Q: The target is an HTH cro/C1-type domain-containing protein from Enterobacterales.

Its sequence: MKRSHDTVIINHRLINRQGNTVIGKRLRLARVNVGLTQAELGRQAGIDEESAGARVSQYEKETHAPDFKLVCRFAAVLDVPEAYFYAVDDDLATLILQYHRYKKNNPNSTLLITPQ

The starting minibinder: MSEEQREELNEIIRRMAAAIIGDPSRVKRYEKNGITKFGGPDKNGKTWILIYVDGDKIHLIIMTKEKFEEEVQ

The two are predicted to dock like this:
Amino acid sequence: MKRSHDTVIINHRLINRQGNTVIGKRLRLARVNVGLTQAELGRQAGIDEESAGARVSQYEKETHAPDFKLVCRFAAVLDVPEAYFYAVDDDLATLILQYHRYKKNNPNSTLLITPQ
Amino acid sequence: MSEEQREELNEIIRRMAAAIIGDPSRVKRYEKNGITKFGGPDKNGKTWILIYVDGDKIHLIIMTKEKFEEEVQ
Repeated sequence: MKRSHDTVIINHRLINRQGNTVIGKRLRLARVNVGLTQAELGRQAGIDEESAGARVSQYEKETHAPDFKLVCRFAAVLDVPEAYFYAVDDDLATLILQYHRYKKNNPNSTLLITPQ
Repeated sequence: MSEEQREELNEIIRRMAAAIIGDPSRVKRYEKNGITKFGGPDKNGKTWILIYVDGDKIHLIIMTKEKFEEEVQ
């Protein structure tokens, strides 16, 4: 739920800070891609079996937010980088996943960015 | 590496290009010196992006249209 109201972080100009979160969207997409139910994901992430499905459902609906340690456990279960859950921009999220997949298959590779 | 593995990696690189450019329809595939490259313009046509793998390096090159045309020939 939530939130947030804009916060302007002044460096040299006004910046709106929106409290936008996409964790629920990212969690559902990654969970479905792996083929897990909400209860299965919750149990594998260490949530008590009795509440596992309900809590994952709440996180996906964004009525409750997981803390960062729980996000890291979700990331491990779903085999995605933690950053994926915080990438508001869908293109950035896609780039994160594709880079992760490439690095898994090519662990010695390095990224070289040449700005022009 | 098998042909299937090579095409899987090519698809990964293509999707990186599409994500950076923001529109898969503006991404094209090029072949030069045995290296598969993917790239195209941003929506304004001002910045051109090229991605390819050579050895163990993933190259992401941000350039002008003129430099891009030189790079993919």

A: Every structure and outcome here is a prediction, and none rests on a measurement.

Q: Does the I58R candidate weaken or strengthen the binder's association with the target?

A: It is predicted to weaken it. Ile58, on the binder's fourth strand, rests against target Tyr99, Tyr102 and Leu111, while its backbone hydrogen-bonds to target Thr110 and Leu112. With arginine, the binder cannot be placed reliably, probably because a long, charged side chain suits that nonpolar patch poorly. The starting design remains the incumbent, the best so far.

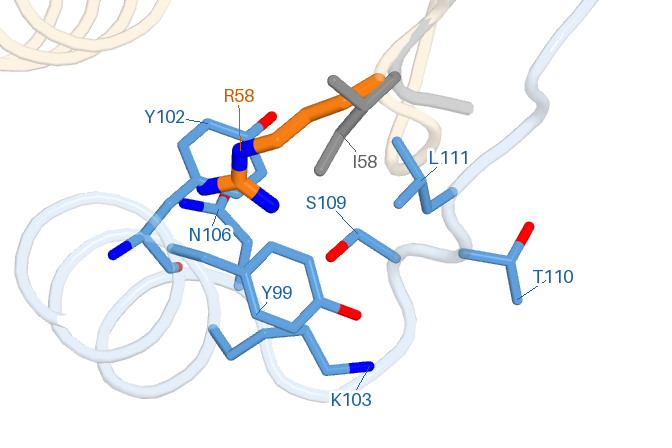
I58R is overlaid on the earlier pose, with the old side chain in gray, the new in orange, and target residues including Tyr99, Tyr102 and Leu111 in blue. Dashes in these pictures mark polar contacts in a single prediction; the discussion ignores those that don't recur across predictions.

Q: Tell me whether I12S leaves the binder binding better or worse than the incumbent.

A: Worse, by prediction. Ile12, on the binder's first helix, lies against target Gln98 and Tyr102. Small, polar serine presumably covers less of that surface, though the resulting complex is too uncertain to show it.

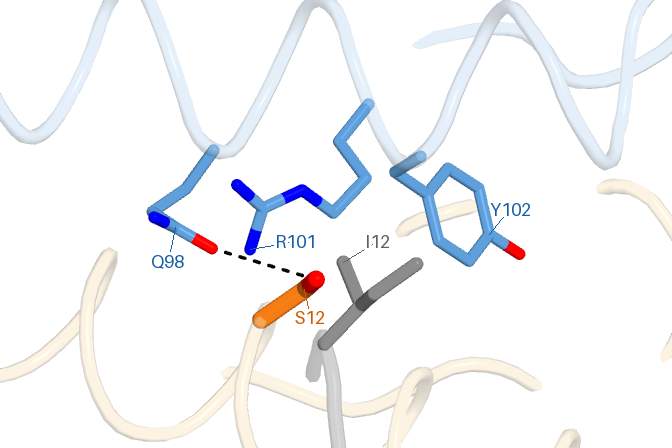
I12S is shown with target Gln98, Arg101 and Tyr102.

Q: Is the interaction likely to be reinforced by I58Q+I62Q?

A: No, it is predicted to be undermined. Both edits put polar side chains on the binder's fourth strand, where Ile58 meets the target's nonpolar patch and Ile62 pairs its backbone with target Thr114 and Gln116. No dependable binding arrangement emerges, and neither edit can be blamed alone.

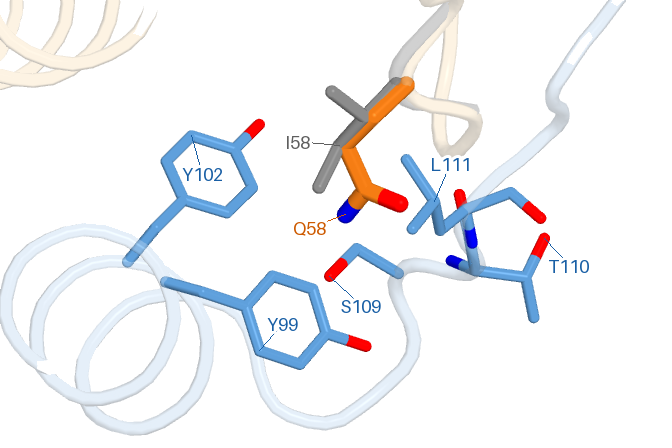
I58Q is overlaid on the earlier pose beside target Tyr99, Tyr102 and Leu111.

Q: Does I12E weaken or strengthen the association?

A: It weakens the modelled association. The binder's placement becomes uncertain, so the reason is an inference: charged glutamate seems a poor substitute for isoleucine's hydrocarbon against target Gln98 and Tyr102, even with the target's positive Arg101 nearby.

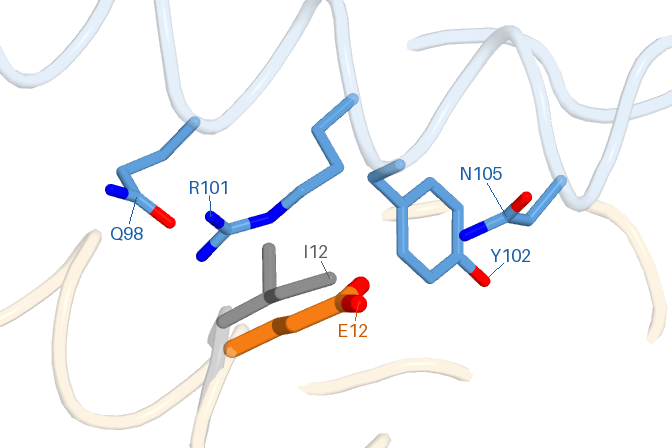
I12E appears with target Gln98, Arg101, Tyr102 and Asn105.

Q: Is binding better or worse with I61K?

A: Better, as computed. On the binder's fourth strand, Ile61 touches target Thr114 and Gln116, whereas lysine keeps only Thr114. Binder Met63 also lets go of target Gln116, but binder Ile62 settles against target Pro115 and Gln116, and binder Met16 reaches target Tyr102. Flexible, charged lysine may suit these polar neighbours better than isoleucine does. This candidate becomes the incumbent.

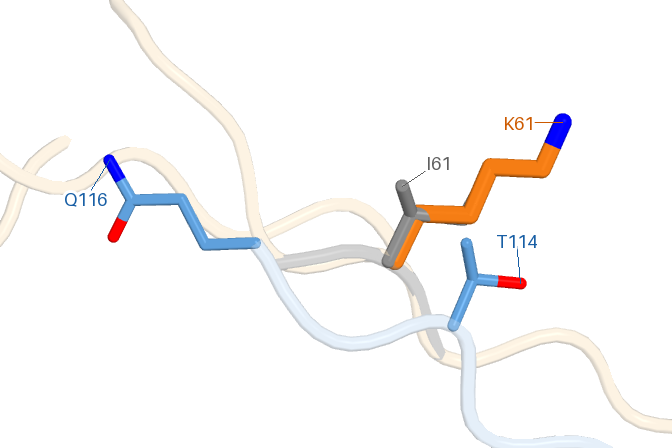
I61K is shown beside target Thr114 and Gln116.

Q: Is I58L likely to reinforce the interaction?

A: Yes, reinforcement is predicted. Leucine keeps isoleucine's backbone hydrogen bonds and its contacts with target Tyr99, Tyr102 and Leu111, while giving up the incumbent's contact with target Ser109. Elsewhere, binder Ala19 gains contact with target Asp91, and binder Ile13 loses target Tyr102. These shifts do not clearly explain the gain, though leucine's different branching may fit the patch more comfortably. I58L is carried forward with I61K.

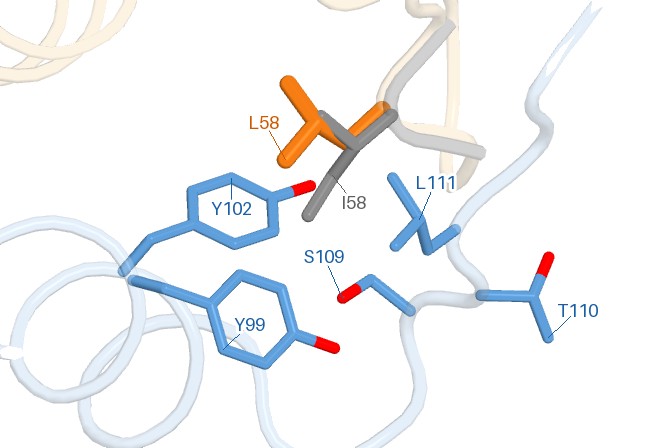
I58L appears among target Tyr99, Tyr102, Ser109 and Leu111.

Q: Does T47V+K57S weaken or strengthen the association?

A: It is expected to weaken it. Binder position 47, in a loop, only grazes target Gln116 as either threonine or valine. On the binder's fourth strand, Lys57 brushes target Tyr102, Thr110 and Leu112, while serine sits against Leu112. Binder Ile62 loses its packing against target Gln116, which may contribute, but the effects of the two edits cannot be separated. Neither is kept.

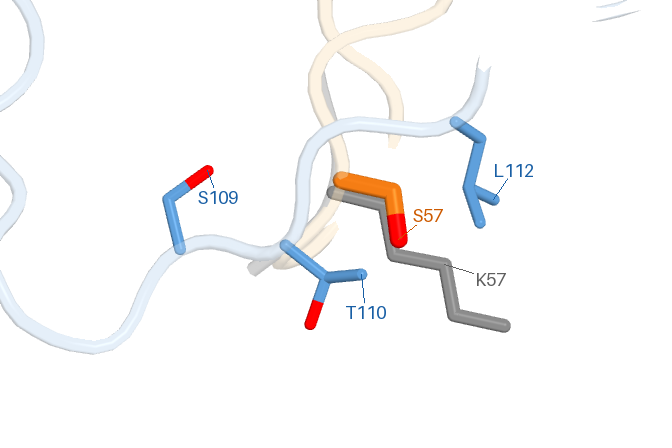
K57S is shown with target Ser109, Thr110 and Leu112.

Q: Tell me whether I12K+L58K binds better or worse than the incumbent.

A: Far worse, in the prediction. Binder Ile12 lies against target Gln98 in the incumbent, and binder Leu58 against target Tyr99, Tyr102 and Leu111. With lysine at both, no convincing complex forms. Burying charge is a plausible cost, though each edit's share is unknown.

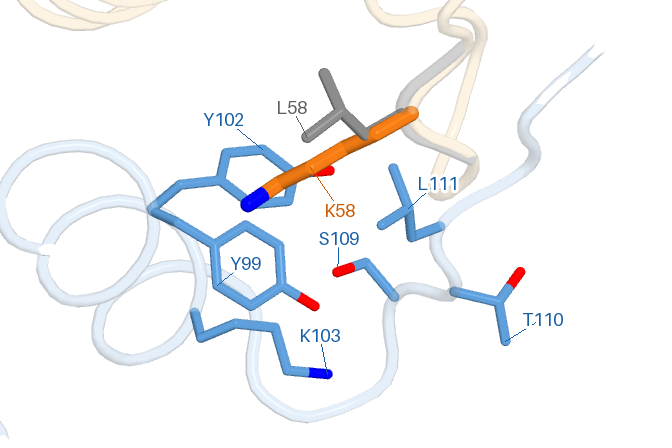
L58K is overlaid on the earlier pose near target Tyr99, Tyr102 and Leu111.

Q: Is the interaction likely to be reinforced by L9N?

A: No, it is predicted to stay about as it is. Leu9, on the binder's first helix, leans on target Tyr102, while asparagine instead hydrogen-bonds to target Asn106. The polar contact seems to make up for the lost packing, and the incumbent stays.

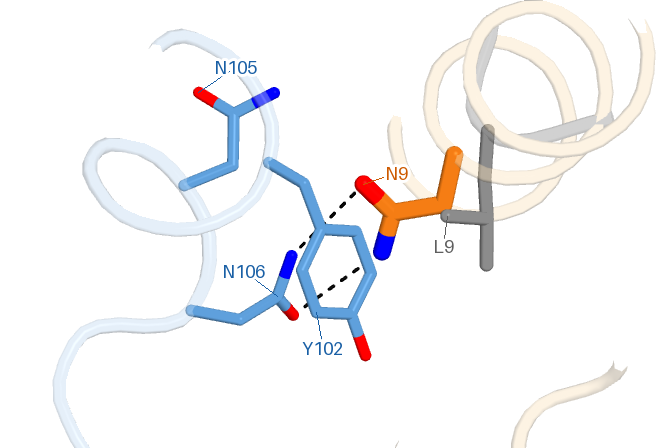
L9N appears beside target Tyr102, Asn105 and Asn106.

Q: Does L58S weaken or strengthen the association?

A: It greatly weakens the predicted association, leaving the binder without a well-defined position. Serine is probably too small and polar to replace leucine against target Tyr99, Tyr102 and Leu111. Since serine is neutral, avoiding charge is apparently not enough here.

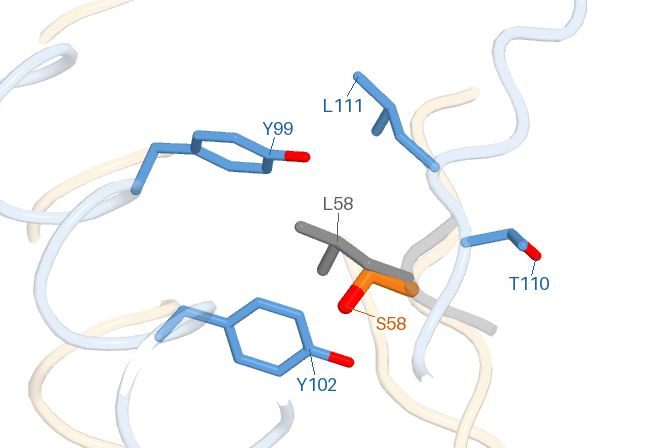
L58S is overlaid on the earlier pose with target Tyr99, Tyr102 and Leu111.

Q: On the present incumbent, does I12S leave binding better or worse?

A: Worse again, as modelled. Binder Ile12 rests on target Gln98, whereas serine only skims target Gln98 and Tyr102. Binder Ala19 also loses target Asp91. This supports the idea that the helix needs nonpolar bulk at position 12.

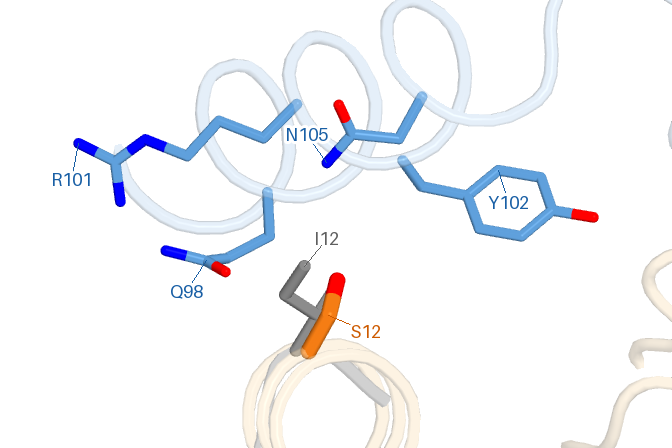
I12S is shown near target Gln98, Arg101, Tyr102 and Asn105.

Q: Is L60E likely to reinforce the interaction?

A: No, it is expected to undermine it severely. Leu60, on the binder's fourth strand, forms backbone hydrogen bonds with target Leu112 and Thr114 and lays its side chain on target Ile113. Glutamate yields no trustworthy arrangement. A charge beside that hydrophobic residue may destabilize the strand pairing.

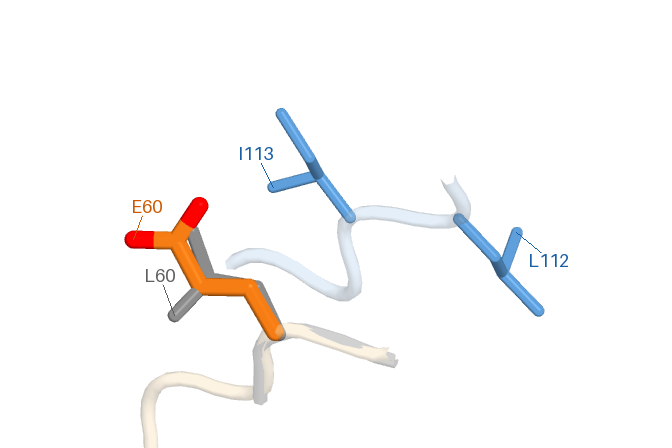
L60E is overlaid on the earlier pose beside target Leu112 and Ile113.

Q: Does A19Y weaken or strengthen the association?

A: It sharply weakens the computed association. Ala19, on the binder's first helix, nestles against Asp91, Thr94 and Leu95 of the target's helix. With tyrosine, the binder's position is unresolved. The likely reason is that the helices approach too closely to admit a large ring.

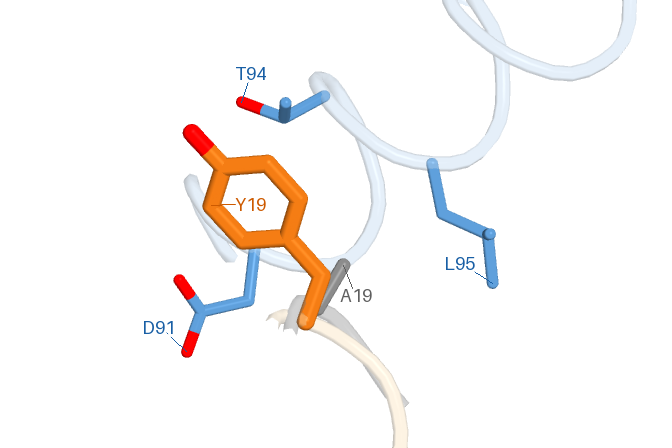
A19Y appears with target Asp91, Thr94 and Leu95.

Q: Tell me whether L9N+V53A binds better or worse than the incumbent.

A: Far better, by prediction. Val53, on the binder's third strand, presses on target Tyr102, which alanine hardly reaches. Binder Asn9 hydrogen-bonds to target Asn106 and this time keeps leucine's contact with target Tyr102, and binder Ile13 returns to that ring too.

Since L9N alone makes little difference on the same incumbent, V53A appears decisive, perhaps by making room for the ring to settle against the binder's helix. Whether it helps without L9N is untested. Both edits enter the incumbent.

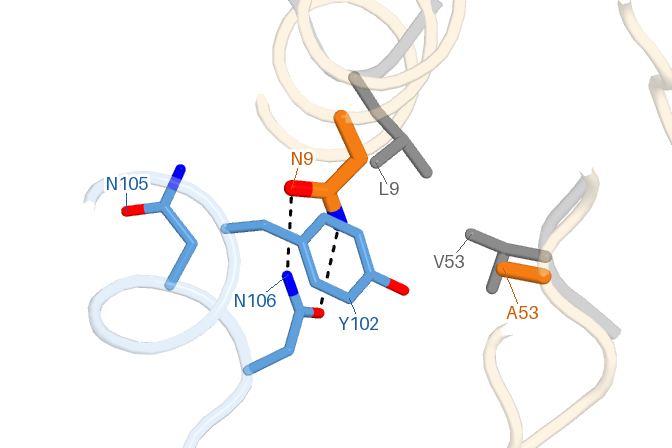
L9N+V53A is shown with target Tyr102, Asn105 and Asn106.

Q: Is the interaction likely to be reinforced by M16F?

A: No, it is predicted to be badly undermined. Met16, on the binder's first helix, spans target Leu95, Gln98, Tyr99 and Tyr102. Phenylalanine keeps only Leu95 and Tyr99 of these, and binder Leu58 loses target Tyr99. A rigid ring, although hydrophobic, apparently cannot follow this surface as flexible methionine does.

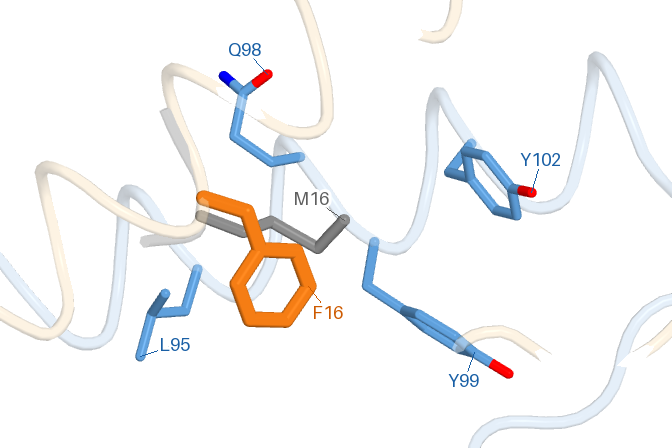
M16F appears among target Leu95, Gln98, Tyr99 and Tyr102.

Q: Does L60H weaken or strengthen the association?

A: It weakens it, as modelled. Histidine retains leucine's backbone hydrogen bonds to target Leu112 and Thr114 and its contact with target Ile113, so the contacts do not explain the decline. The more polar ring may be a poorer partner for isoleucine. The incumbent stays.

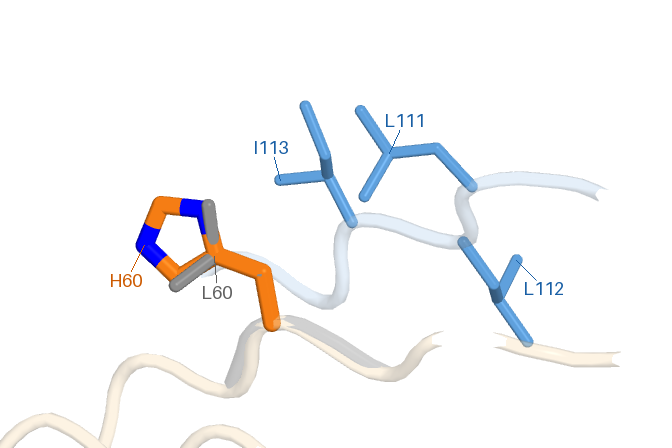
L60H is shown beside target Leu111, Leu112 and Ile113.

Q: Which candidate is best overall?

A: The one carrying L9N+V53A+I58L+I61K. It is predicted to bind far better than the starting design, and its interface is modelled with confidence.

Its sequence: MSEEQREENNEIIRRMAAAIIGDPSRVKRYEKNGITKFGGPDKNGKTWILIYADGDKLHLKIMTKEKFEEEVQ

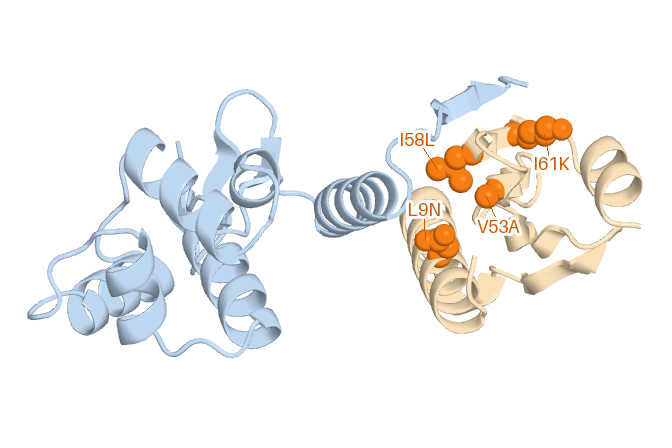
The whole final complex shows the target in pale blue and the binder in pale orange, with the side chains changed by L9N+V53A+I58L+I61K as orange spheres.

Q: What does this target want from a binder?

A: The predictions favor a strand that pairs with the target's backbone from Thr110 to Gln116, alongside a helix that covers the target's surface from Asp91 to Asn106.

On the binder's strand, they favor aliphatic side chains at positions 58 and 60: leucine against target Tyr99, Tyr102 and Leu111, and leucine again against target Ile113. Polar or charged replacements fare worse at both. Binder position 61 has more polar surroundings and prefers lysine to isoleucine.

On the binder's helix, they favor nonpolar Ile12, flexible Met16 and small Ala19. Around target Tyr102, the preferred binder combination is a small Ala53 with an Asn9 that can hydrogen-bond to target Asn106. The predictions argue against serine or a charge at binder position 12, and against bulky rings at positions 16 and 19, where fit appears to matter more than added hydrophobic surface.